The target is an Rrf2 family transcriptional regulator from the Terrabacteria group. The site is mostly helical, with aromatic side chains flanked by glutamates, and it runs into the glycine-rich tail at the C terminus. The binder is a nanobody.

Target sequence: MQYSIGVEYALHCLVYLIDIPPDAAIGIKELSTFQGISETYLSKVFGKLTKAGIVSSVPGVKGGYKLAKPPADISFWDVVEAVEGVAPIFQCKNIKNNSCLCQDEQFAATTRATPCVINLAMLEAEESMRNTLRSKSLNWLNEELNRVLPPKARQETREFFAGGN

Starting nanobody: QVQLVESGGGLVQAGGSLRLSCGASGTTSIALLMGWYRQASGKQRELVASIRLSGSTKYADSVKGRFTISRDNAKNTVYLQMNSLKPEDTAVYYCKAFFKEDYYFTAYWGQGTQVTVSS

Modelled complex:
Amino acid sequence: MQYSIGVEYALHCLVYLIDIPPDAAIGIKELSTFQGISETYLSKVFGKLTKAGIVSSVPGVKGGYKLAKPPADISFWDVVEAVEGVAPIFQCKNIKNNSCLCQDEQFAATTRATPCVINLAMLEAEESMRNTLRSKSLNWLNEELNRVLPPKARQETREFFAGGN
Amino acid sequence: QVQLVESGGGLVQAGGSLRLSCGASGTTSIALLMGWYRQASGKQRELVASIRLSGSTKYADSVKGRFTISRDNAKNTVYLQMNSLKPEDTAVYYCKAFFKEDYYFTAYWGQGTQVTVSS
């Protein structure tokens, strides 16, 4: 399993969208400048977030992006799914059906009809990991940042994006 | 450490003009947002005008058309041209500059400069 830089950029940028006023939006140019990444790459990431309904675009000169739904309704898994897609980590090959150890026809039929115990264990582990990410919302992240950052950091960041207000 | 130094305040008659300036020193970083705030006696500090590194500006309604904010990025300096001054503009004017940290922004204030507009 490979950590995606696109997921990291998405989550960091979504933090800024939590901080802006409801009637404001942040442009890709500003976000790309603050993150130090290419505008083209970040536009692609935000295109995926838009397609997934995580952000919405605001047209015009003062345009940009804002959250499309409340932070509590956006999980870390929603962001991973939007950016990376839904590819399973474990792809079962159903190796037990290829076993030459099945000499009894009754045992072989039972083995083929019964789900592979190894596959079930691996799918359970994968779902547990996904559920951990589902349990982390942008609202949870907002509350964690309020707790771990310097007392004025969130306020000054909000003021920055609001143009000093 | 970052230091903001304001200059250009003073006493002026109503209808007159002043030009404030504020330079940031003690850093090699450029301020991503610079602004002017004012605080009249007994009132809360309010944003007067701000300007982003990109040149994008924001003004309080009470000063639109009379005040112009600008910046010199090479000098890390912000200016406020104050025209058609009114007694209501009397306040201490503060410079504020925002710098990017790794995951957040940090703001610094100047010491303030008095602007007094007599009737």
């Amino acid at each position: 399993m490979q950590y995606s830089i696109g997921v990291e950029y998405a989550l960091h940028c979504l933090v800024y969208l939590i901080d802006i006023p409801p009637d404001a939006a942040i442009g890709i140019k500003e976000l790309s400048t603050f993150q130090g990444i290419s505008e083209t790459y970040l536009s692609k990431v935000f295109g995926k977030l838009t397609k997934a309904g995580i952000v919405s675009s605001v047209p015009g000169v003062k345009g940009g992006y804002k959250l499309a739904k409340p932070p509590a309704d956006i999980s870390f898994w929603d962001v991973v799914e939007a950016v990376e897609g839904v590819a399973p980590i474990f792809q079962c090959k159903n190796i037990k059906n290829n076993s030459c150890l099945c000499q009894d026809e009754q045992f072989a039929a039972t083995t083929r009809a019964t789900p592979c115990v190894i596959n079930l264990a691996m799918l359970e582990a994968e779902e547990s990991m996904r559920n951990t990410l589902r349990s982390k919302s942008l609202n949870w992240l907002n509350e964690e940042l309020n707790r771990v950052l310097p007392p004025k950091a969130r306020q000054e960041t909000r003021e920055f994006f609001a143009g000093g207000n | 450490q970052v230091q903001l130094v304001e200059s250009g305040g003073g006493l002026v008659q109503a209808g007159g003009s002043l030009r404030l300036s504020c330079g940031a020193s003690g850093t090699t970083s450029i301020a991503l947002l610079m602004g002017w705030y004012r605080q009249a006696s007994g009132k809360q500090r309010e944003l007067v005008a701000s300007i982003r590194l990109s040149g994008s500006t924001k003004y309080a309604d009470s000063v639109k058309g009379r005040f112009t904010i600008s910046r010199d990025n090479a000098k890390n300096t912000v200016y406020l041209q104050m025209n058609s001054l009114k007694p209501e503009d009397t306040a201490v004017y503060y410079c504020k500059a925002f710098f990017k940290e790794d995951y957040y922004f940090t703001a610094y204030w100047g010491q303030g400069t008095q602007v007094t507009v007599s009737s």

Residues are numbered sequentially along each chain, not by an antibody scheme. All structures and effects described here are computed predictions, and real binding may differ.

In the starting design, the binder's L32, L33, F98 and F105 gather around target F160, with L32 and F105 also reaching target F34. Binder R52 and K96 form salt bridges with target E30 and E159, respectively. Binder Y37, S50, R52 and K58 hydrogen bond to the target backbone between F160 and G164. This is the first working design, and each mutant is made from, and compared with, the working design of the moment.

With L33R and K100S, predicted affinity stays about the same. In CDR1, L33 lies against target F160 and G163; arginine keeps the F160 contact and adds a hydrogen bond to its backbone. In CDR3, serine touches target F34 as the lysine does. Binder R52 and E101 pick up contacts, but Y37, L47 and S50 lose interactions with target G163 and G164. The gains may simply offset a looser hold on the tail. Neither replacement is kept.

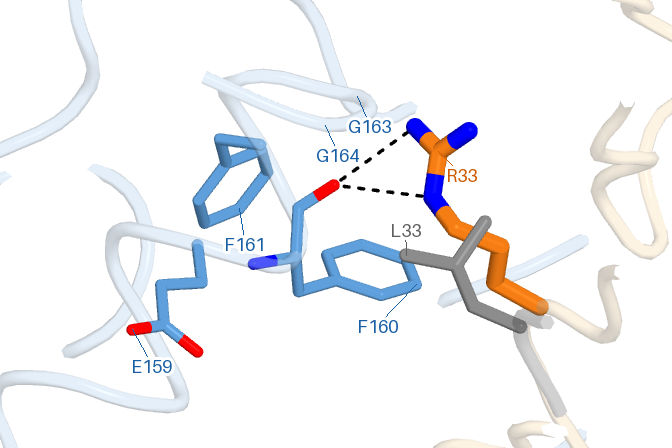
L33R beside target E159, F160, G163 and G164, with the old side chain in gray, the new one in orange and target residues in blue. In every panel, a dashed line is a polar contact in that particular model; the discussion ignores those that don't recur across predictions.

The mutant carrying K58Q and K96N is a far poorer predicted binder. In the working design, K58 in CDR2 hydrogen bonds to the backbone of target A162, and K96 at the base of CDR3 pairs with target E159. The mutant cannot be placed reliably on the target, so its contacts are unknown. Removing positive charge near an acidic residue and the C terminus is a plausible cause, though the two replacements cannot be separated. Both lysines stay.

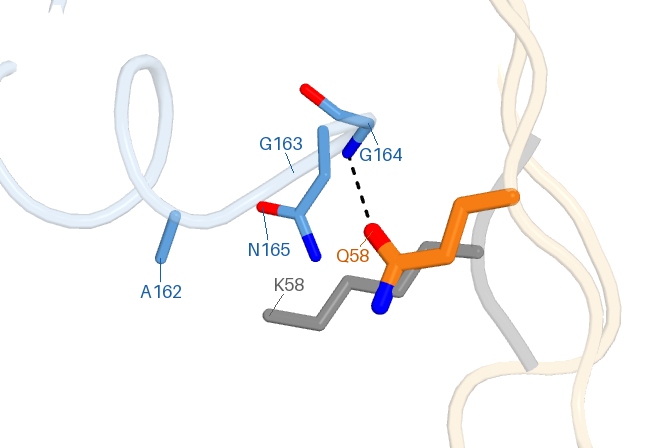
K58Q with target A162, G163, G164 and N165.

Y104V and F105H, both in CDR3, are together expected to reduce affinity. Y104 rests on target L149 and A153, whereas valine finds no lasting partner. F105 sits among target Y16, F34, T157, F160 and F161, and its backbone hydrogen bonds to T157. Histidine retains only the F34 contact. A polar ring may suit this largely aromatic surface poorly, but the loss at position 104 could matter too. The working design is unchanged.

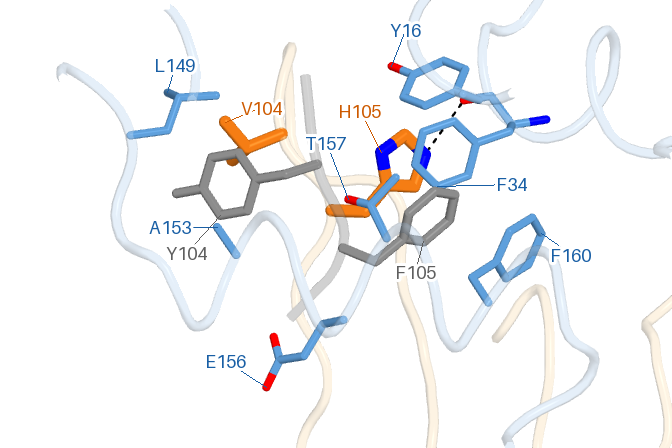
F105H and Y104V among target Y16, F34, L149, A153, T157 and F160.

On making L33V alone, computed binding goes down sharply. Leucine spans target F160 and G163, and with valine the complex has no dependable predicted arrangement. Valine is still hydrophobic, but it is shorter and branches next to the backbone. Since the long arginine is tolerated here alongside K100S, reach seems to matter more than hydrophobicity alone. L33 is retained.

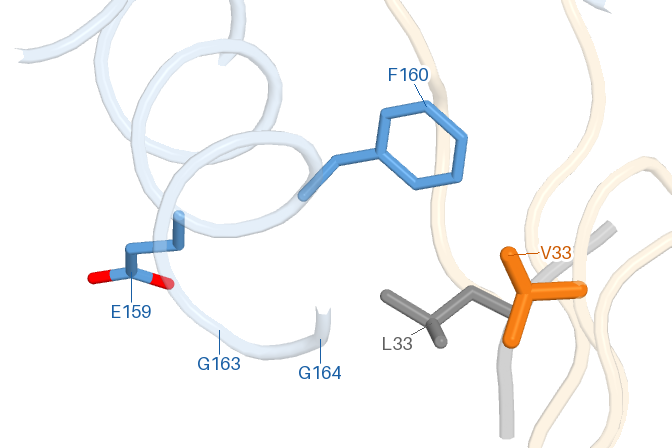
L33V next to target E159, F160, G163 and G164.

F98I, in CDR3, makes predicted affinity fall steeply. The phenylalanine lies along the target's last helix, against E156, E159 and F160. No trustworthy pose emerges for the isoleucine mutant. A broad, flat ring can cover both F160 and the carbon stems of the glutamates, which a smaller branched side chain probably cannot. The replacement is dropped.

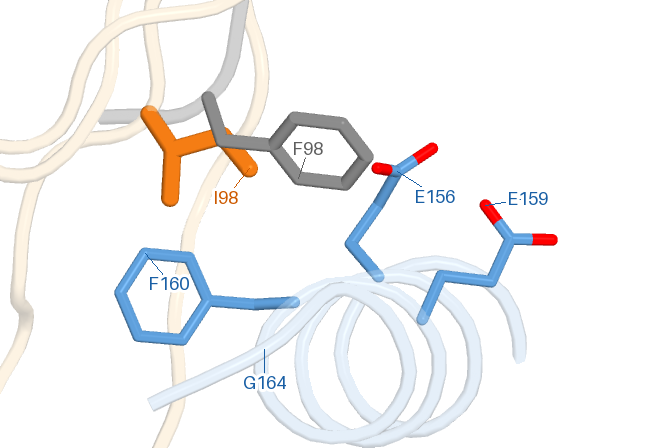
F98I with target E156, E159, F160 and G164.

Combining S54T with Y103W gives a better predicted binder. In CDR2, S54 has no consistent contact, while threonine, with its extra methyl group, meets target K29 and T33. In CDR3, Y103 touches target H12, and the larger tryptophan extends from H12 to V15 and L145. Both replacements appear to bury more surface, so either or both may account for the gain. This mutant becomes the working design.

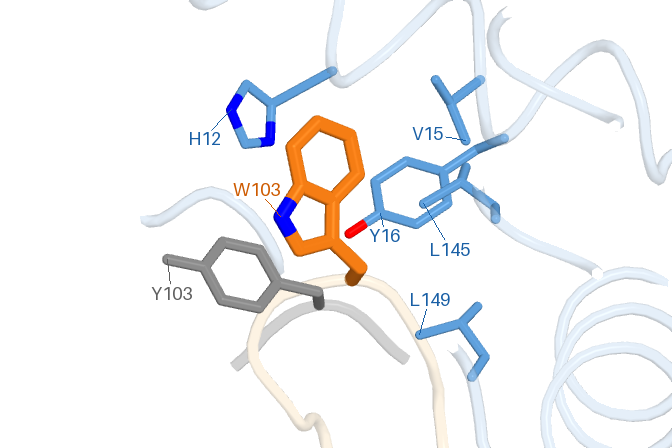
Y103W among target H12, V15, Y16, L145 and L149.

W103N, F105N and A107H together are expected to reduce affinity greatly. Asparagine at 103 gives up the tryptophan's contacts with target H12, V15 and L145. Asparagine at 105 hydrogen bonds to target T157, but the aromatic packing and the bond from the binder backbone are gone. Histidine at 107 remains against target E156 and hydrogen bonds to it, in place of the bond made by the alanine backbone. The new polar contacts seem a poor exchange for so much nonpolar packing, and none of these replacements is carried forward.

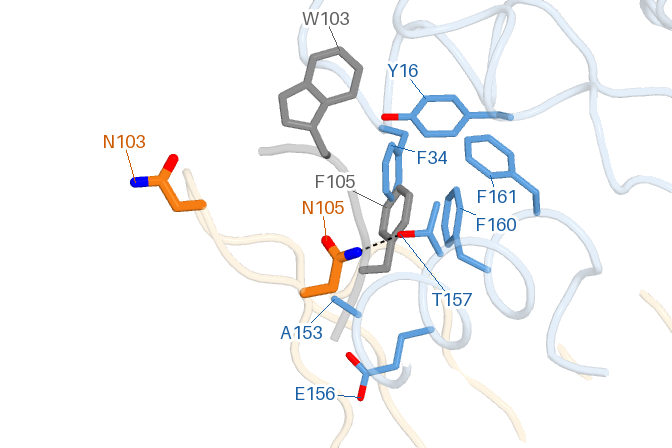
F105N and W103N with target Y16, F34, T157, F160 and F161.

For the mutant with R52Y, K58N and W103F, computed binding goes down a long way. In the working design, R52 hydrogen bonds to the backbone of target F160 and F161, K58 does so at A162, and W103 covers H12, V15 and L145. The mutant's placement is too uncertain to show which of these interactions survive, or which replacement does the damage. The working design stands.

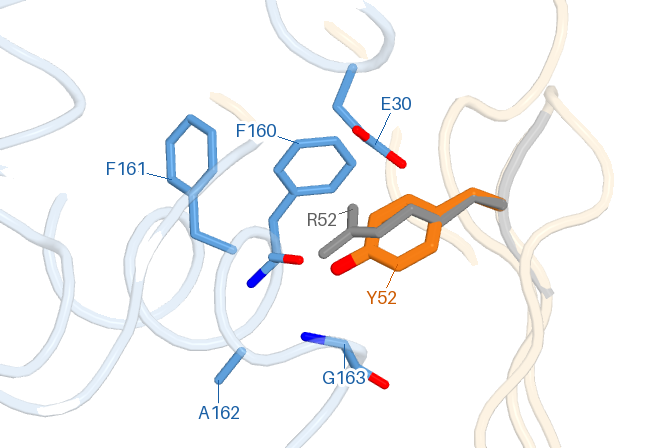
R52Y, with the mutant laid onto the working design's pose, near target E30, F160, F161, A162 and G163.

T106V leaves predicted affinity essentially level. This CDR3 residue only grazes target E156, whether it is threonine or the similarly shaped valine, which suggests that its hydroxyl contributes little. Hydrogen bonds appear elsewhere, from binder T54, K100 and W103 to target E30, F34 and Y16, respectively, without moving the outcome. The mutant is not adopted.

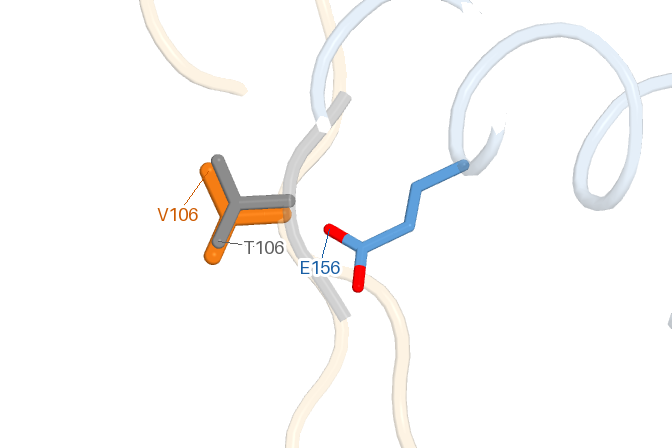
T106V beside target E156.

With S50R, predicted affinity falls. The small CDR2 serine hydrogen bonds to the backbone of target G163, while arginine makes only glancing contact there. Binder L33 also loses G163, and framework Y37 loses both its packing and its hydrogen bond at target G164. The bulky side chain probably crowds the tail away from the nanobody's surface. S50 stays.

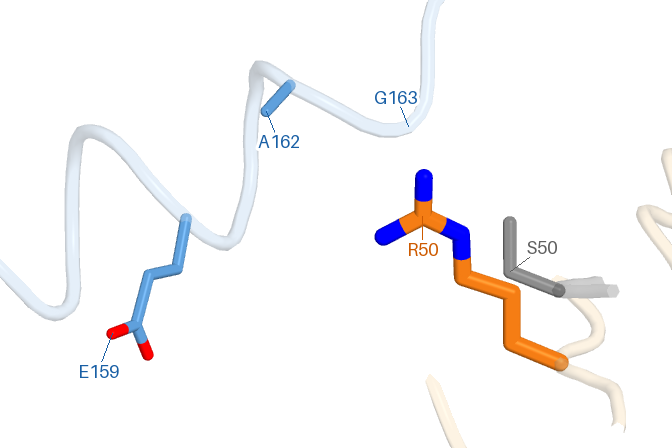
S50R with target E159, A162 and G163.

The combination of L32G, F105A and T106V is expected to enhance affinity. L32 in CDR1 presses on target F34 and F160, which glycine hardly reaches. Alanine at 105 gives up target Y16 and F161 but keeps F34, F160 and the backbone hydrogen bond to T157. Position 106 still just brushes target E156. Elsewhere, binder L53 gains contact with target E30 and T33, while Y37 and F98 lose packing on G164.

The contacts do not readily explain a gain from shrinking two hydrophobic side chains, although the extra room may let the loops settle more comfortably. T106V is neutral alone, which points toward the other two replacements without isolating either. All three enter the working design.

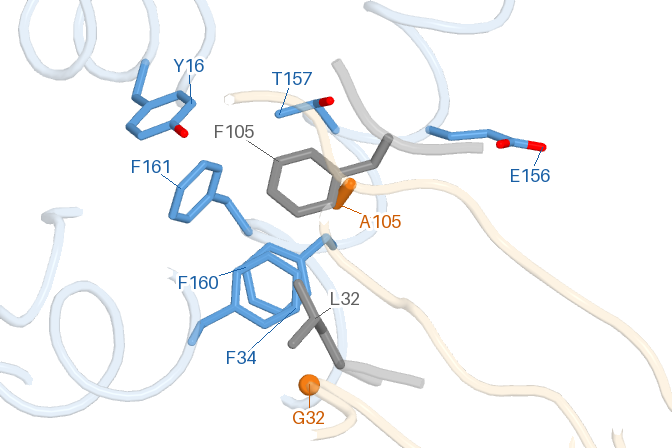
F105A and L32G among target Y16, F34, T157, F160 and F161.

After Y104K, computed binding is about where it was. The tyrosine touches target L149, whereas lysine lies against A153, which binder W103 now reaches as well. The lysine's carbon chain may supply comparable packing, so a ring does not seem necessary here. The working design keeps Y104.

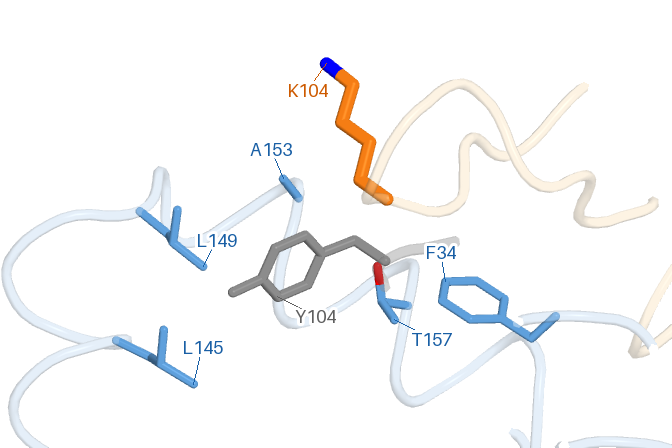
Y104K near target F34, L145, L149, A153 and T157.

F98V yields a much poorer predicted binder. Valine still touches target F160 but loses the phenylalanine's contacts with E156 and E159. This agrees with F98I: each is a single replacement by a smaller, branched hydrophobic residue, and each is costly. The ring's coverage of the helix is the likely requirement, and F98 remains.

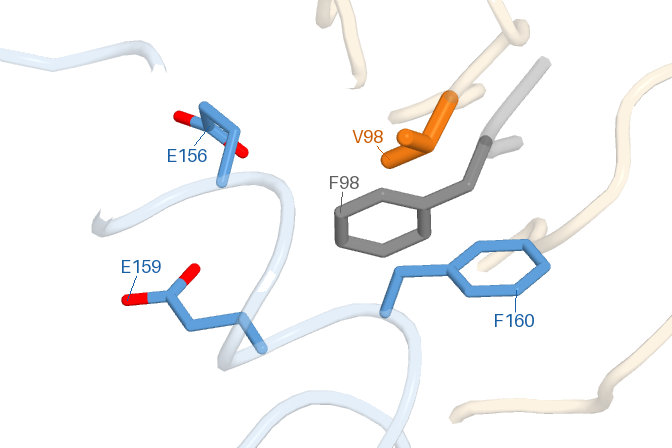
F98V with target E156, E159 and F160.

When R52K, W103L and Y104M are made together, computed binding goes down. Lysine preserves the salt bridge with target E30 but lacks the arginine's hydrogen bond to the F160 backbone. In the current working design, W103 lies against target Y9, H12, Y16 and Q35 and hydrogen bonds to H12. Leucine keeps only the H12 packing and the bond from its own backbone to Y16. Methionine at 104 holds target L149 and adds A153. The contacts suggest losses at 52 and 103, though neither is tested separately here, and the mutant is set aside.

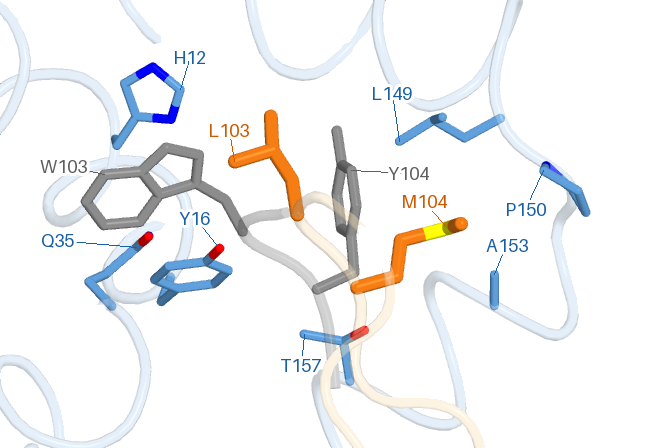
W103L and Y104M among target H12, Y16, Q35, L149 and A153.

D102T makes no appreciable difference to predicted affinity. The CDR3 aspartate is at the very edge of contact with target Q35, and threonine has no persistent partner. There seems to be little interaction here to lose. The replacement is not kept.

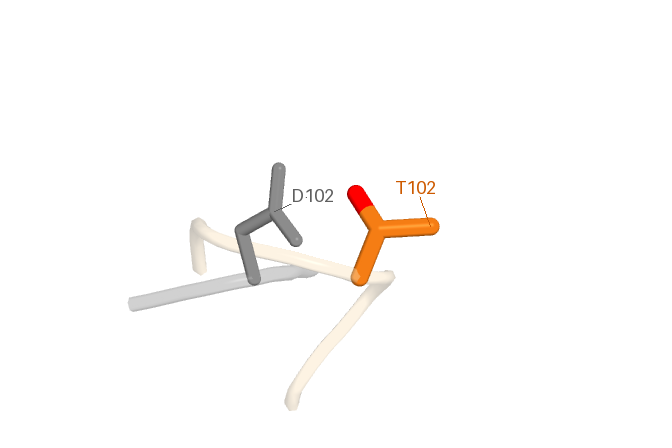
D102T, with no target residue close enough to be drawn.

The mutant with G32D, L33Y and S50A is about as good a predicted binder as the working design. Aspartate at 32 meets target F34 and F160, which glycine only skims, though a charge is not an obvious match for those rings. Tyrosine at 33 covers target F160 and G163 as leucine does, consistent with a need for reach. S50 has no stable contact in this comparison, and neither does alanine. Binder T54 gains interactions with target K29 and E30, while L53 loses E30. The working design does not change.

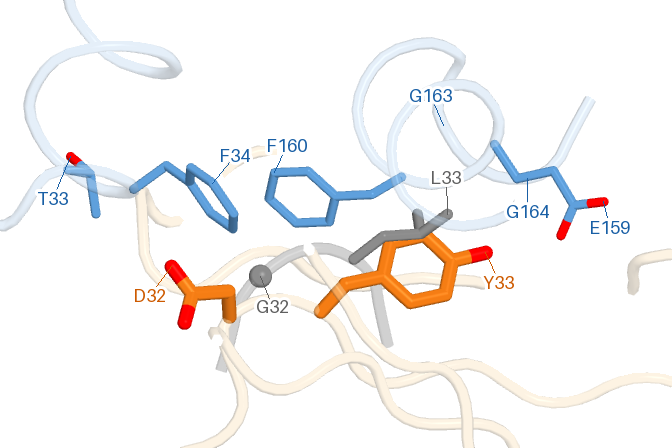
L33Y and G32D with target T33, F34, F160, G163 and G164.

With R52Y on its own, predicted affinity rises. Arginine forms a salt bridge with target E30 and a hydrogen bond to the F160 backbone. Tyrosine gives up the charge pair, but lies against E30, F160 and G163 and hydrogen bonds to the backbone of F160, F161 and G163. Nearby, binder T54 trades packing on target E30 for a hydrogen bond and meets K29 and T33, while L53 loses E30. A rigid ring tipped with a hydroxyl may fit well between the E30 helix and the start of the tail.

The earlier loss with R52Y, K58N and W103F therefore probably reflects the accompanying replacements or the different background. R52Y joins the working design.

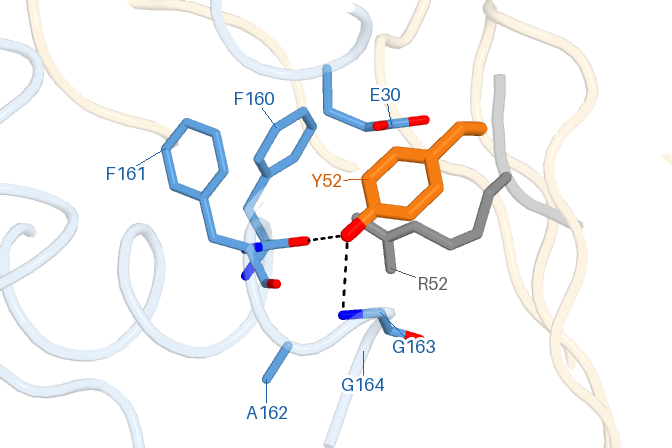
R52Y beside target E30, F160, F161, A162, G163 and G164.

The best design overall carries L32G, R52Y, S54T, Y103W, F105A and T106V. It is a far better predicted binder than the starting nanobody, and its interface is modelled with confidence.

Final nanobody: QVQLVESGGGLVQAGGSLRLSCGASGTTSIAGLMGWYRQASGKQRELVASIYLTGSTKYADSVKGRFTISRDNAKNTVYLQMNSLKPEDTAVYYCKAFFKEDWYAVAYWGQGTQVTVSS

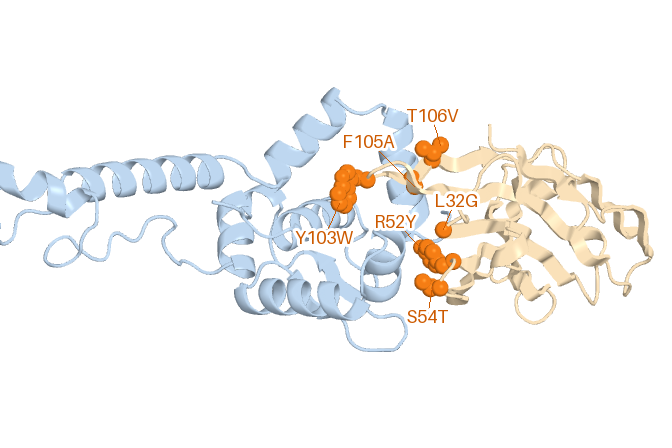
The whole final complex, with the target in pale blue, the binder in pale orange and the side chains that differ from the start as orange spheres.

The predictions favor a binder that surrounds target F160 and holds the exposed backbone of the tail beyond it. The clearest evidence, from single replacements, supports an aromatic ring at binder position 98, tyrosine over arginine at 52, a side chain with more reach than valine at 33, and a small residue at 50. Binder Y37 and K58 add hydrogen bonds to the tail, and K96 pairs with target E159. Both lysines look worth keeping, since every mutant that alters either one loses a reliable pose, although neither is changed alone.

Around this core, the predictions favor tryptophan at binder position 103 against target H12 and its neighbors, and threonine at 54 against target K29, E30 and T33, a pair whose benefit is only seen jointly. The binder backbone at 105 and 107 hydrogen bonds to target T157 and E156, and alanine is enough at both, at least with glycine at 32 and valine at 106. Positions 102, 104 and 106 each tolerate the single replacement tried. The changes to avoid are small branched residues at 33 or 98 and a bulky, charged residue at 50. On the weaker evidence of combined replacements, the predictions also disfavor shrinking 103 or placing a polar side chain at 105.